# Mutations in an antibody Fv modelled against a Micrococcaceae short subunit dehydrogenase

The target was a short subunit dehydrogenase from Micrococcaceae, or possibly one domain of it.

Target sequence: MTTIALIGAGRGLGAAVARRFGREGFNLALISRSQERVDAFAEELNAEGFTAKGFQANVRDTRSLTEALDKAVQELDPSRS

Starting Fv, with heavy (HC) and light (LC) chains each numbered sequentially: VH: QVQLVQSGAEVKKPGSSVKVSCKASGGSISKQIISWVRQAPGQGLEWMGWIIVKFGTTNYAQKFQGRVIITADESSNTAYMELNSLKSEDTAVYYCAKIRVEKSERPGGGYQLFIDIWGQGTMVTVSS VL: DIVLTQTPLSLPVSLGDQASISCRSSQSLLNGNGNNYLHWYLQKPGQSPKLLIYKVSERDSGVPDRFSGSGSGTDFTLKISRVEAEDLGVYFCSQFMPGRPITFGAGTKLELK

Folding the sequences together gives this model.
């Protein structure tokens, strides 16, 4: 089970990358400053059959980003907690 | 719970277009994924495309790309499939269908999509 | 597109017989997440198709336990332990791999001898 973190992901260019990796069986950790926007995008991807979850982070703050990545690993790949 | 009722049979000439409606009852179409599948007489099932109504996102089978338009009108609780430039080989029963999204029981196993509810079908006949 | 090949295309039976229908995929339906994206539908004469089995082996609500599904990867099987009159019709396998076009097998017609 492999997870990819997509930082700054949304419905634009990052969306194509998310879908391409999802086709290959990756779990999709979507990281953005807006929890609301990233949750909506995850919902859309899950409706397409992918495995996606959104995580809020201030992507310019290394500690905030690290905490979001740790949470993503725990929630999307609990065997690696 | 959701039921899908389609518009009536249509007879069309080659080169024309058809627009089939699919009205939901027993639930809102707004949270649904509506797929369209056709079946030529005596033949199997052929997927045409779907719409994720909440997001307006459409996906079309390559064979129909450029000829099919799938839409939804949340105010009338109705999805539509329009097929343009009709040919005799487009003669078929056209089904709308609801997709169920189901999370895998296995942790980290993701989601699966499959059709769980089908409309009654709409016969479209294309003849000169 | 992922091609699903069903065998046999016609399956004549007597009531009470065991029936077995094969679905073979041109590509593995086992994803890296461990799921197999294969489902079965039954279309009874004069009716729309209806969901029978999802996720290879899960019976839809109201489907009798005489129906069972199995398989993984490229080879899948639907079995009916004791065929009843209500089971007659055309069985389709279908795949819903993430991010790919949905495809169906050509169907297997279960019919009385």

All structures and effects on binding described here were computed rather than measured.

## Trial 1: HC W50R and G109R

Judged against the starting design, HC W50R with G109R conferred improved predicted binding. HC Trp50 in CDR-H2 had rested against target Glu48, whereas the arginine only grazed Ala47 and Glu48. In CDR-H3, HC Arg109 kept the glycine's slight contact with target Thr51 and brushed Met1, while the backbone of HC Gly108 gained a hydrogen bond to target Asn27. A positive charge may have suited this acidic part of the target, although no new salt bridge appeared and neither mutation could be credited alone. The pair became the running best.

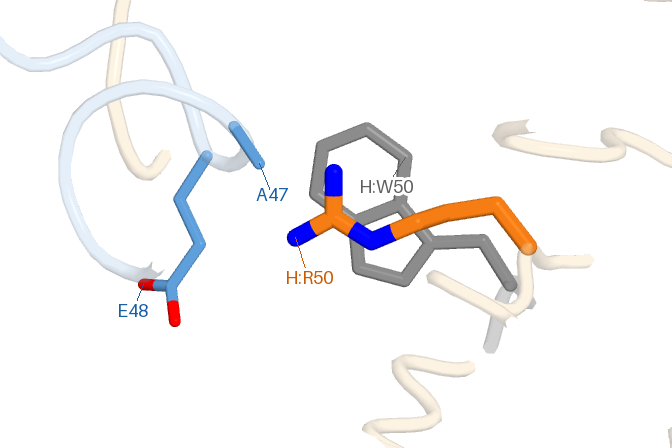
HC W50R near target Ala47 and Glu48, with the old side chain in gray, the new one in orange and target residues in blue. Here and below, any dashes link polar atoms that lie close in one sampled model; the text goes by what most predictions agree on, which may be fewer bonds.

## Trial 2: HC G108P

Carrying HC G108P, the Fv was predicted to bind more strongly than the running best. The glycine's backbone hydrogen bond to target Asn27 disappeared, and the proline made no consistent contact. However, HC Tyr111 gained hydrogen bonds to target Asn46 and, through backbone, Thr51, while HC Thr57 lost its bond to Glu44. Proline restricts the backbone, so it may have held CDR-H3 in a more favorable shape. The mutation was carried forward.

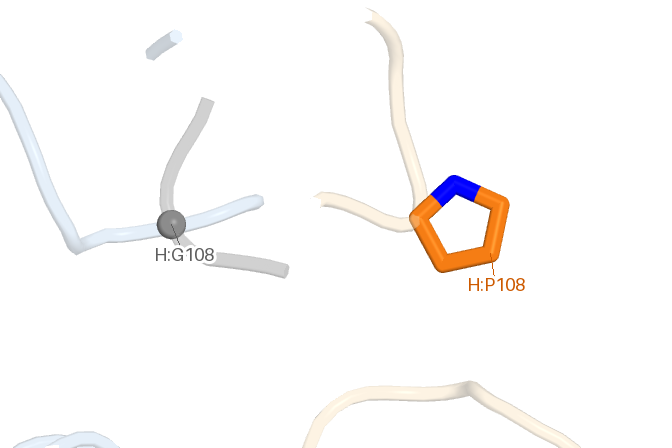
HC G108P, with the old binder laid onto the new pose and no target residue close enough to be drawn.

## Trial 3: HC R50H, F55Y, G110D and L113F

When HC R50H, F55Y, G110D and L113F were evaluated together, the result was a far looser predicted binder than the running best. HC His50 lost the arginine's slight contact with target Glu48. HC Tyr55 added a hydrogen bond to target Glu43, HC Asp110 formed one to Thr51, and HC Phe113 lay against Glu48 and Gly49 as the leucine had. These contacts did not explain so large a decline, though a less positive binder may have suited the acidic surface poorly. The set was discarded.

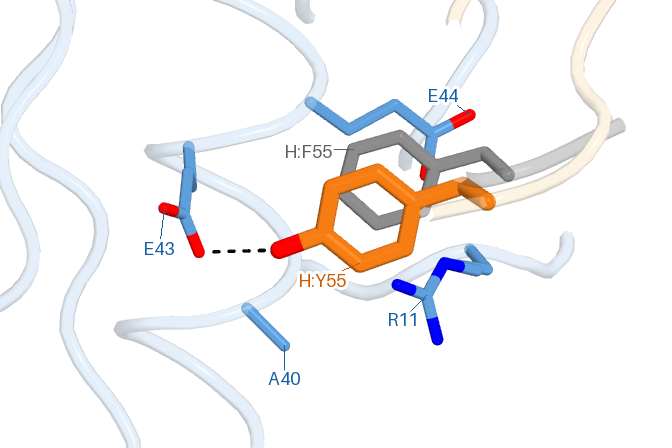
HC F55Y with target Arg11, Ala40, Glu43 and Glu44.

## Trial 4: HC L113F

For HC L113F alone, predicted affinity declined from the running best. The phenylalanine kept the leucine's contacts with target Glu48 and Gly49, and LC Asn33 gained a hydrogen bond to target Thr51. Since no contact was lost, the cost may have lain in shape, with a flat ring fitting the end of the target helix less well than leucine. HC Leu113 was retained.

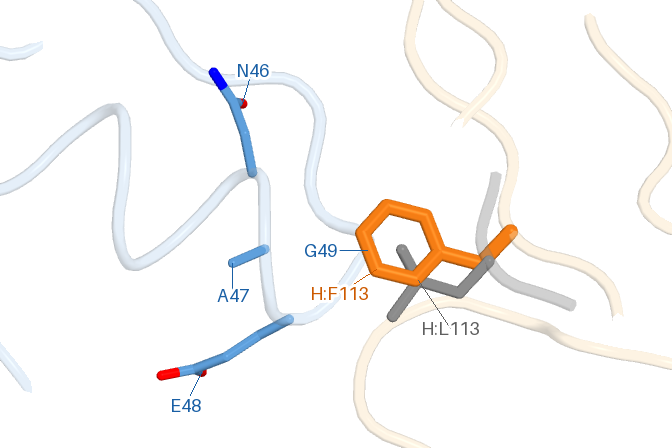
HC L113F with target Asn46, Ala47, Glu48 and Gly49.

## Trial 5: HC T57S

Relative to the running best, HC T57S conferred no appreciable change in predicted binding. HC Thr57 in CDR-H2 had only skimmed target Glu44, and the serine was similarly peripheral to Glu44 and Glu48. The threonine's methyl group apparently contributed little, and the mutation was not adopted.

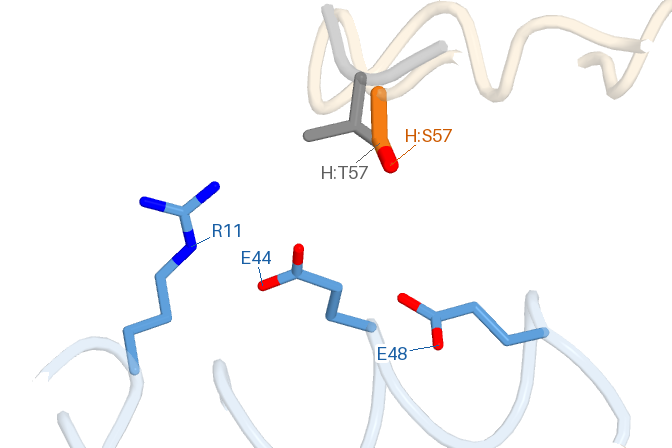
HC T57S with target Arg11, Glu44 and Glu48.

## Trial 6: LC N31Y

With LC N31Y, the Fv was expected to bind about as well as the running best. The asparagine in CDR-L1 had lain against target Gly25; the tyrosine also covered Gly22 and hydrogen-bonded to its backbone. HC Thr57 and LC Asn33 gained bonds to target Glu44 and Thr51, respectively, but HC Tyr111 lost its backbone bond to Thr51. Gains and losses may have cancelled, and LC Asn31 stayed.

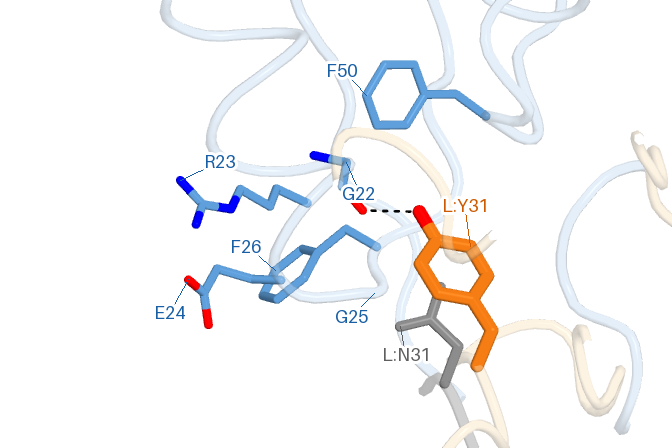
LC N31Y beside the target stretch from Gly22 to Phe26, and Phe50.

## Trial 7: HC L113M

Evaluation of HC L113M gave a looser predicted binder than the running best. Methionine met the same target residues as leucine, Glu48 and Gly49, so the contacts offered no explanation. Together with the phenylalanine result, this suggested that the site preferred leucine's compact, branched shape to hydrophobicity in general. The mutation was dropped.

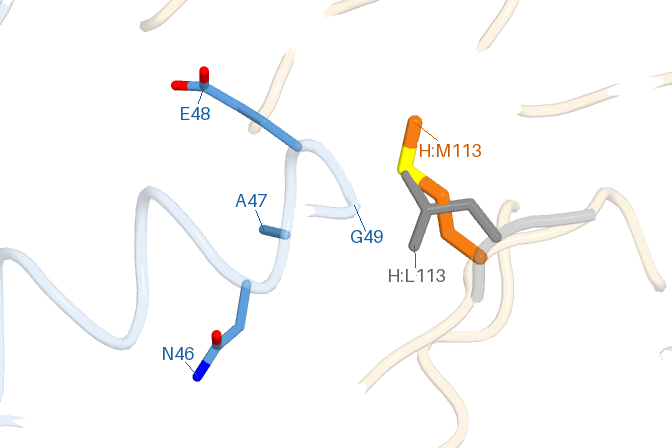
HC L113M with target Asn46, Ala47, Glu48 and Gly49.

## Trial 8: HC L113P with LC G32H, N33A and G99R

For HC L113P with LC G32H, N33A and G99R, computed affinity fell below the running best. HC Pro113 touched target Gly49 but no longer Glu48. LC His32 bonded to the backbone of target Glu24, while LC Ala33 lost the asparagine's backbone bond with Gly25. In CDR-L3, LC Arg99 formed a salt bridge with target Glu48 but also approached the like-charged Arg19. HC Tyr111 lost its bonds to target Asn46 and Thr51. Any of these drawbacks could have contributed, and the set was not kept.

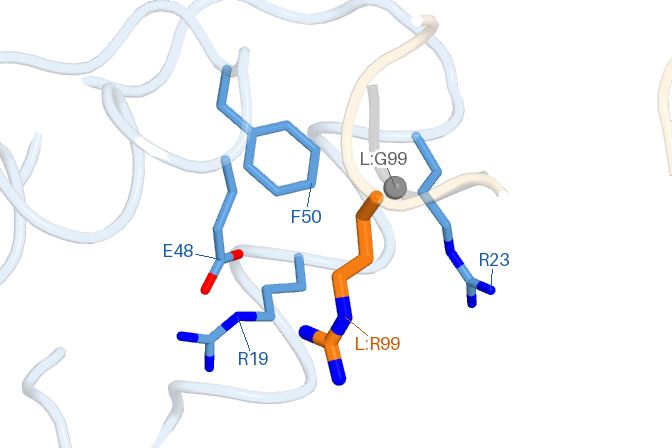
LC G99R with target Arg19, Arg23, Glu48 and Phe50.

## Trial 9: HC F55L

Compared with the running best, HC F55L conferred diminished predicted binding. The phenylalanine in CDR-H2 had spanned target Glu43 and Glu44, whereas leucine reached only Glu44. HC Leu113 also lost contact with target Glu48, although the LC gained backbone bonds to Gly25 and Glu48. The shorter, branched side chain may have covered this helix face less effectively. HC Phe55 remained.

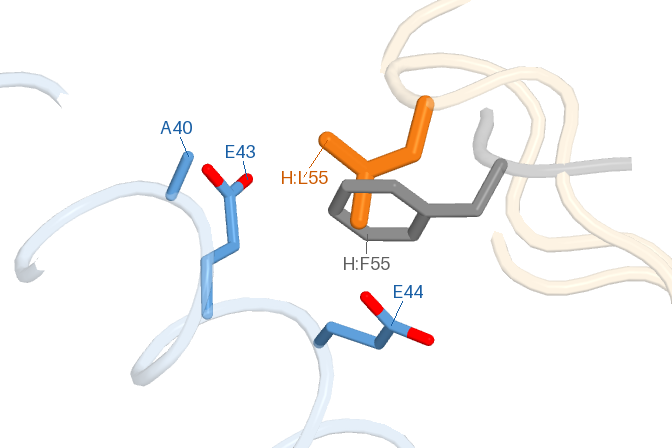
HC F55L with target Ala40, Glu43 and Glu44.

## Trial 10: HC R50N and I52M with LC G32F and G99A

Carrying HC R50N and I52M with LC G32F and G99A, the Fv was predicted to be a far weaker binder than the running best. Previously, HC Ile52 had rested on target Ala47, HC Arg50 had bordered Glu48, and the LC glycines had lain lightly against the target near Gly25 and Phe50. The variant could not be placed reliably, so its contacts and the responsible mutation remained unknown. It was set aside.

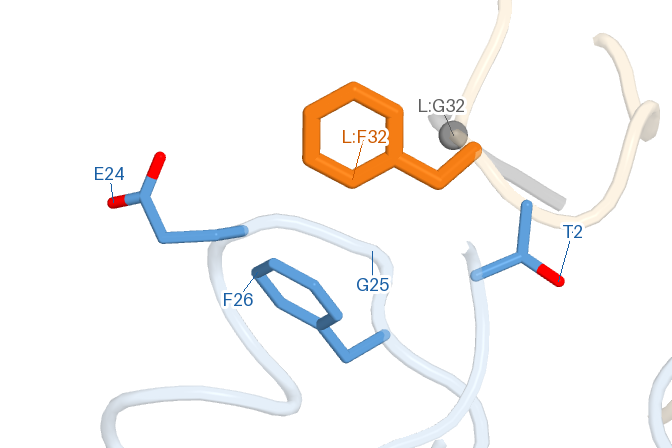
LC G32F with target Thr2, Glu24, Gly25 and Phe26.

## Trial 11: HC F55Q with LC P98I, G99H and R100G

When HC F55Q was combined with LC P98I, G99H and R100G, the modelled binder was looser than the running best. LC His99 hydrogen-bonded to target Arg23 and Glu48, and LC Gly100 removed a positive charge from beside Arg23. However, LC Ile98 kept only target Phe50 of the proline's partners, losing Gly49, and HC Gln55 bonded to the Glu44 backbone but left Glu43. Lost close packing may have outweighed the polar gains. None of the mutations was retained.

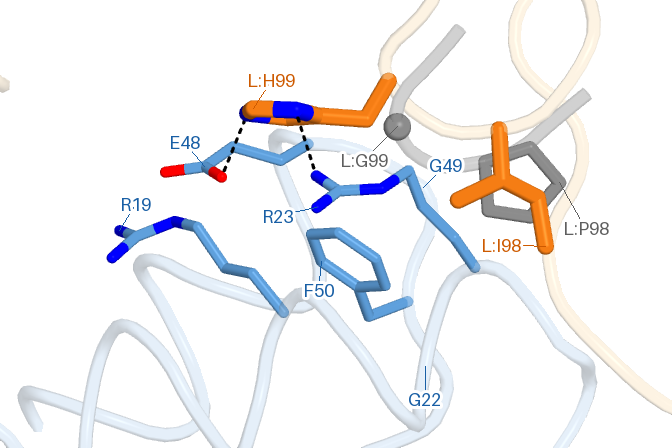
LC P98I and G99H with target Arg19, Gly22, Arg23, Glu48, Gly49 and Phe50.

## Trial 12: HC R109S with LC G32R

For HC R109S with LC G32R, predicted affinity showed no real departure from the running best. The serine gave up HC Arg109's faint contacts with target Gln74, Glu75 and Ser81. LC Arg32, unlike the glycine, lay firmly against target Gly25 and Phe26 and bonded to the Glu24 backbone, while HC Tyr111 lost its bond to Asn46. The effects were either small or offsetting, and the running best stood.

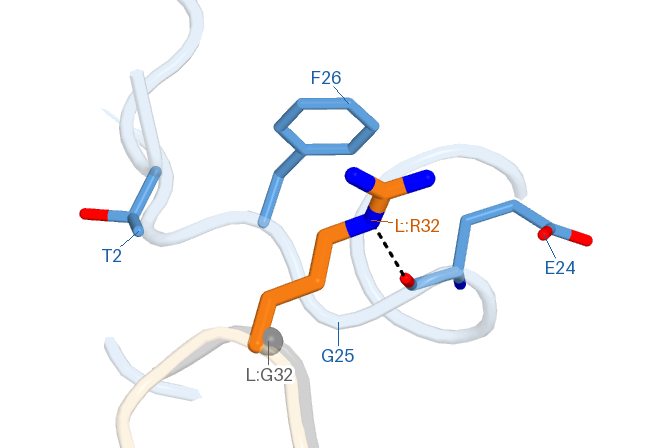
LC G32R with target Thr2, Glu24, Gly25 and Phe26.

## Trial 13: HC I33W and R50Y

Judged against the running best, HC I33W with R50Y conferred greatly diminished predicted binding. HC Ile33 in CDR-H1 had sat against target Ala47, with HC Arg50 near Glu48. No dependable arrangement emerged for the variant, so crowding of the helix end by the large rings was only a conjecture, as was a cost from the lost charge. The pair was discarded.

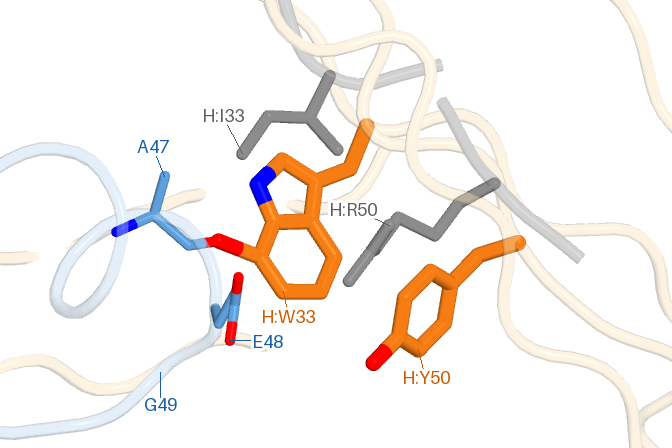
HC I33W and R50Y with target Ala47, Glu48 and Gly49.

## Trial 14: HC R50A, G110D and Y111W with LC G99A

Bearing HC R50A, G110D and Y111W with LC G99A, the Fv was expected to bind far more weakly than the running best. HC Tyr111 had engaged target Asn46 and Thr51, but the variant's position was too uncertain to assign new contacts. Every variant that replaced HC Arg50 had fared much worse, which suggested a role for it, although other mutations always accompanied its loss. The set was rejected.

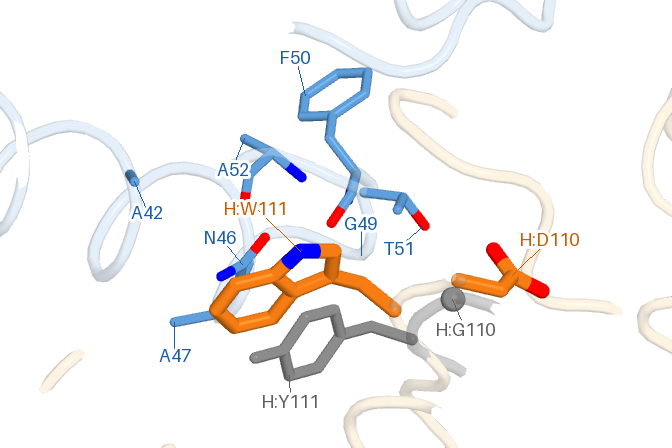
HC Y111W and G110D, laid onto the earlier design's pose, with target Asn46, Ala47, Phe50 and Thr51.

## Trial 15: HC F55Y

Evaluated alone, HC F55Y gave a binder predicted to be about as tight as the running best. The tyrosine stayed against target Glu44, but both it and HC Lys54 lost packing with Glu43. Losing Glu43 was therefore unlikely to explain the F55L decline by itself, and side-chain size or shape probably mattered. The mutation was not adopted.

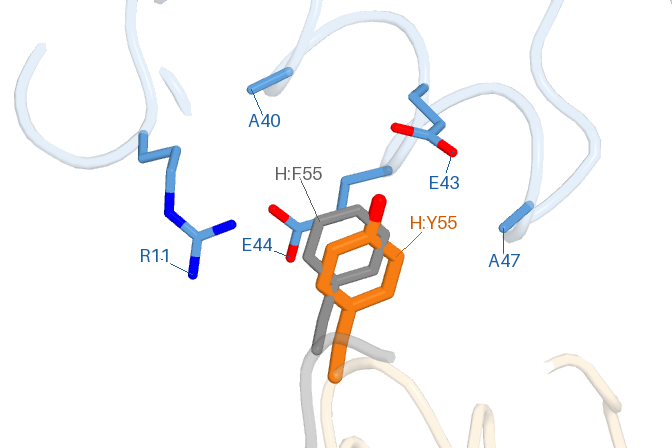
HC F55Y with target Arg11, Ala40, Glu43, Glu44 and Ala47.

## Trial 16: HC P107D

With HC P107D, computed affinity declined from the running best. The proline had lightly touched target Pro78, whereas the aspartate made no lasting contact. HC Arg109 settled against target Leu76, but HC Tyr111 lost its bonds to Asn46 and Thr51. Removing the proline may have altered CDR-H3 enough to disturb contacts further along the loop. HC Pro107 was kept.

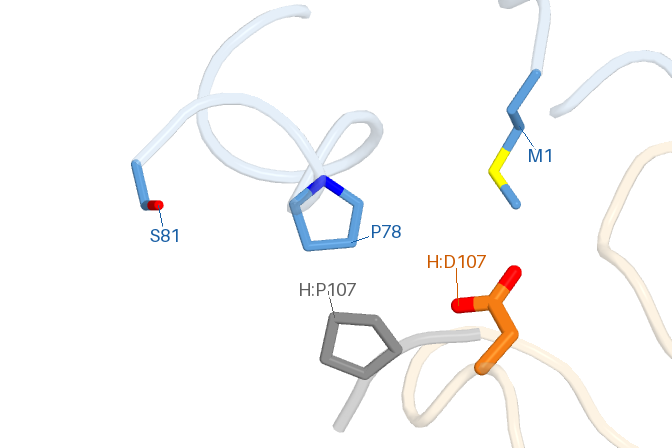
HC P107D with target Met1, Pro78 and Ser81.

## Trial 17: HC S30K, I52L, F55M and V101L

Relative to the running best, HC S30K, I52L, F55M and V101L together conferred greatly improved predicted binding. HC Lys30, like the serine, made no consistent contact, and HC Leu52 stayed on target Ala47. HC Met55 shifted coverage from target Glu43 and Glu44 to Ala40 and Glu43, and HC Leu101 pressed against Asn46, which the valine had only grazed.

Elsewhere, HC Arg50 bonded to the backbone of target Ala47, the HC Arg109 backbone bonded to Asn27, and HC Pro107 met Ser79. LC Arg100 no longer lay close to target Arg23, while HC Tyr111 lost its bond to Asn46 and HC Leu113 left Glu48. The new aliphatic side chains may have seated the Fv better along the helix, but no single mutation could be credited. All were carried forward.

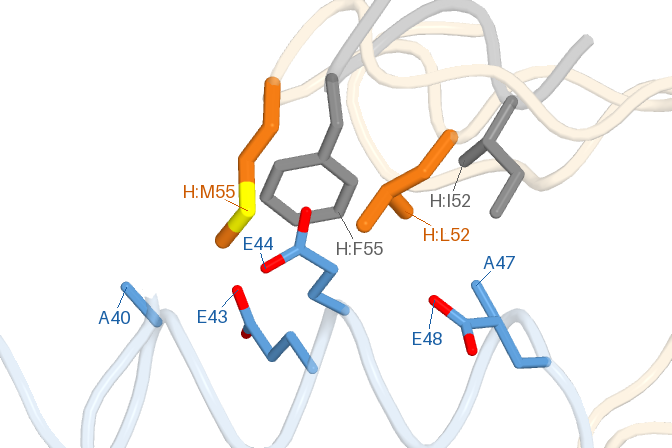
HC F55M and I52L with target Ala40, Glu43, Glu44, Ala47 and Glu48.

## Trial 18: HC P107Y and Y111I

Carrying HC P107Y and Y111I, the Fv was predicted to be a weaker binder than the running best. HC Tyr107 touched target Pro78 instead of Ser79 and Ser81. HC Ile111 kept the contact with target Asn46 and the backbone bond to Thr51, but lost the ring's packing against Thr51. HC Leu101 also left target Asn46, and HC Arg109 lost bonds to Asn27 and Asp77. These losses suggested a rearranged CDR-H3, and the pair was not kept.

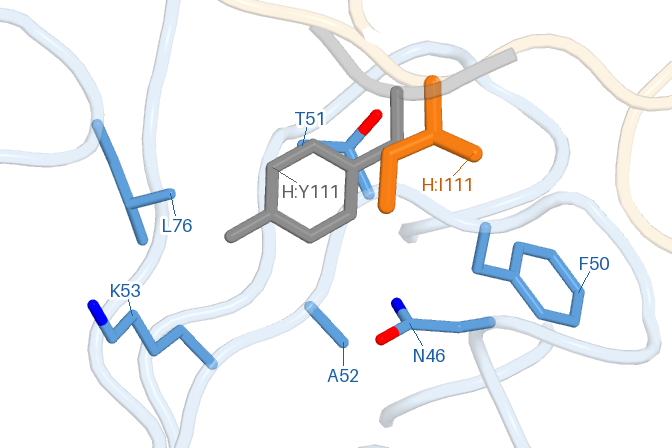
HC Y111I with target Asn46, Phe50, Thr51, Ala52, Lys53 and Leu76.

## The final design and the target's preferences

The best design overall came from trial 17 and was predicted to bind far better than the start, with a confidently modelled interface. It carried HC S30K, W50R, I52L, F55M, V101L, G108P and G109R, and an unchanged LC.

Final sequence: VH: QVQLVQSGAEVKKPGSSVKVSCKASGGSIKKQIISWVRQAPGQGLEWMGRILVKMGTTNYAQKFQGRVIITADESSNTAYMELNSLKSEDTAVYYCAKIRLEKSERPPRGYQLFIDIWGQGTMVTVSS VL: DIVLTQTPLSLPVSLGDQASISCRSSQSLLNGNGNNYLHWYLQKPGQSPKLLIYKVSERDSGVPDRFSGSGSGTDFTLKISRVEAEDLGVYFCSQFMPGRPITFGAGTKLELK

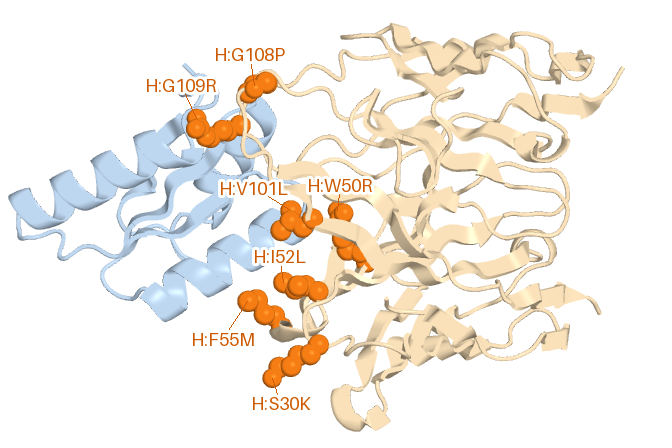
The final complex, with the target in pale blue, the binder in pale orange and side chains that differ from the start as orange spheres.

The predictions favored a close fit along the target helix from Ala40 to Glu48, mainly through aliphatic side chains. HC Ile33, Leu52 and Leu113 surrounded target Ala47, HC Leu101 met Asn46, and HC Met55 covered Ala40 and Glu43. Basic residues accompanied them, with HC Lys54 forming a salt bridge to target Glu43 and HC Arg50 bonding to the Ala47 backbone.

Beyond the helix, the predictions favored prolines at HC positions 107 and 108, with HC Tyr111 against target Asn46 and Thr51. HC Arg109 engaged target Asn27 and the stretch from Leu76 to Arg80, although its own contribution was never isolated. LC Asn31 and Asn33 lay at target Gly25, LC Pro98 covered Gly49 and Phe50, and LC Gly99 made a backbone bond with Glu48.

The predictions disfavored phenylalanine or methionine at HC position 113, leucine at HC 55 and aspartate at HC 107. With less certainty, they argued against replacing HC Arg50 or Tyr111, or crowding target Ala47 with large rings. Added hydrogen bonds or salt bridges did not by themselves secure better predicted binding, and this target appeared to reward side-chain fit and a well-shaped CDR-H3 more.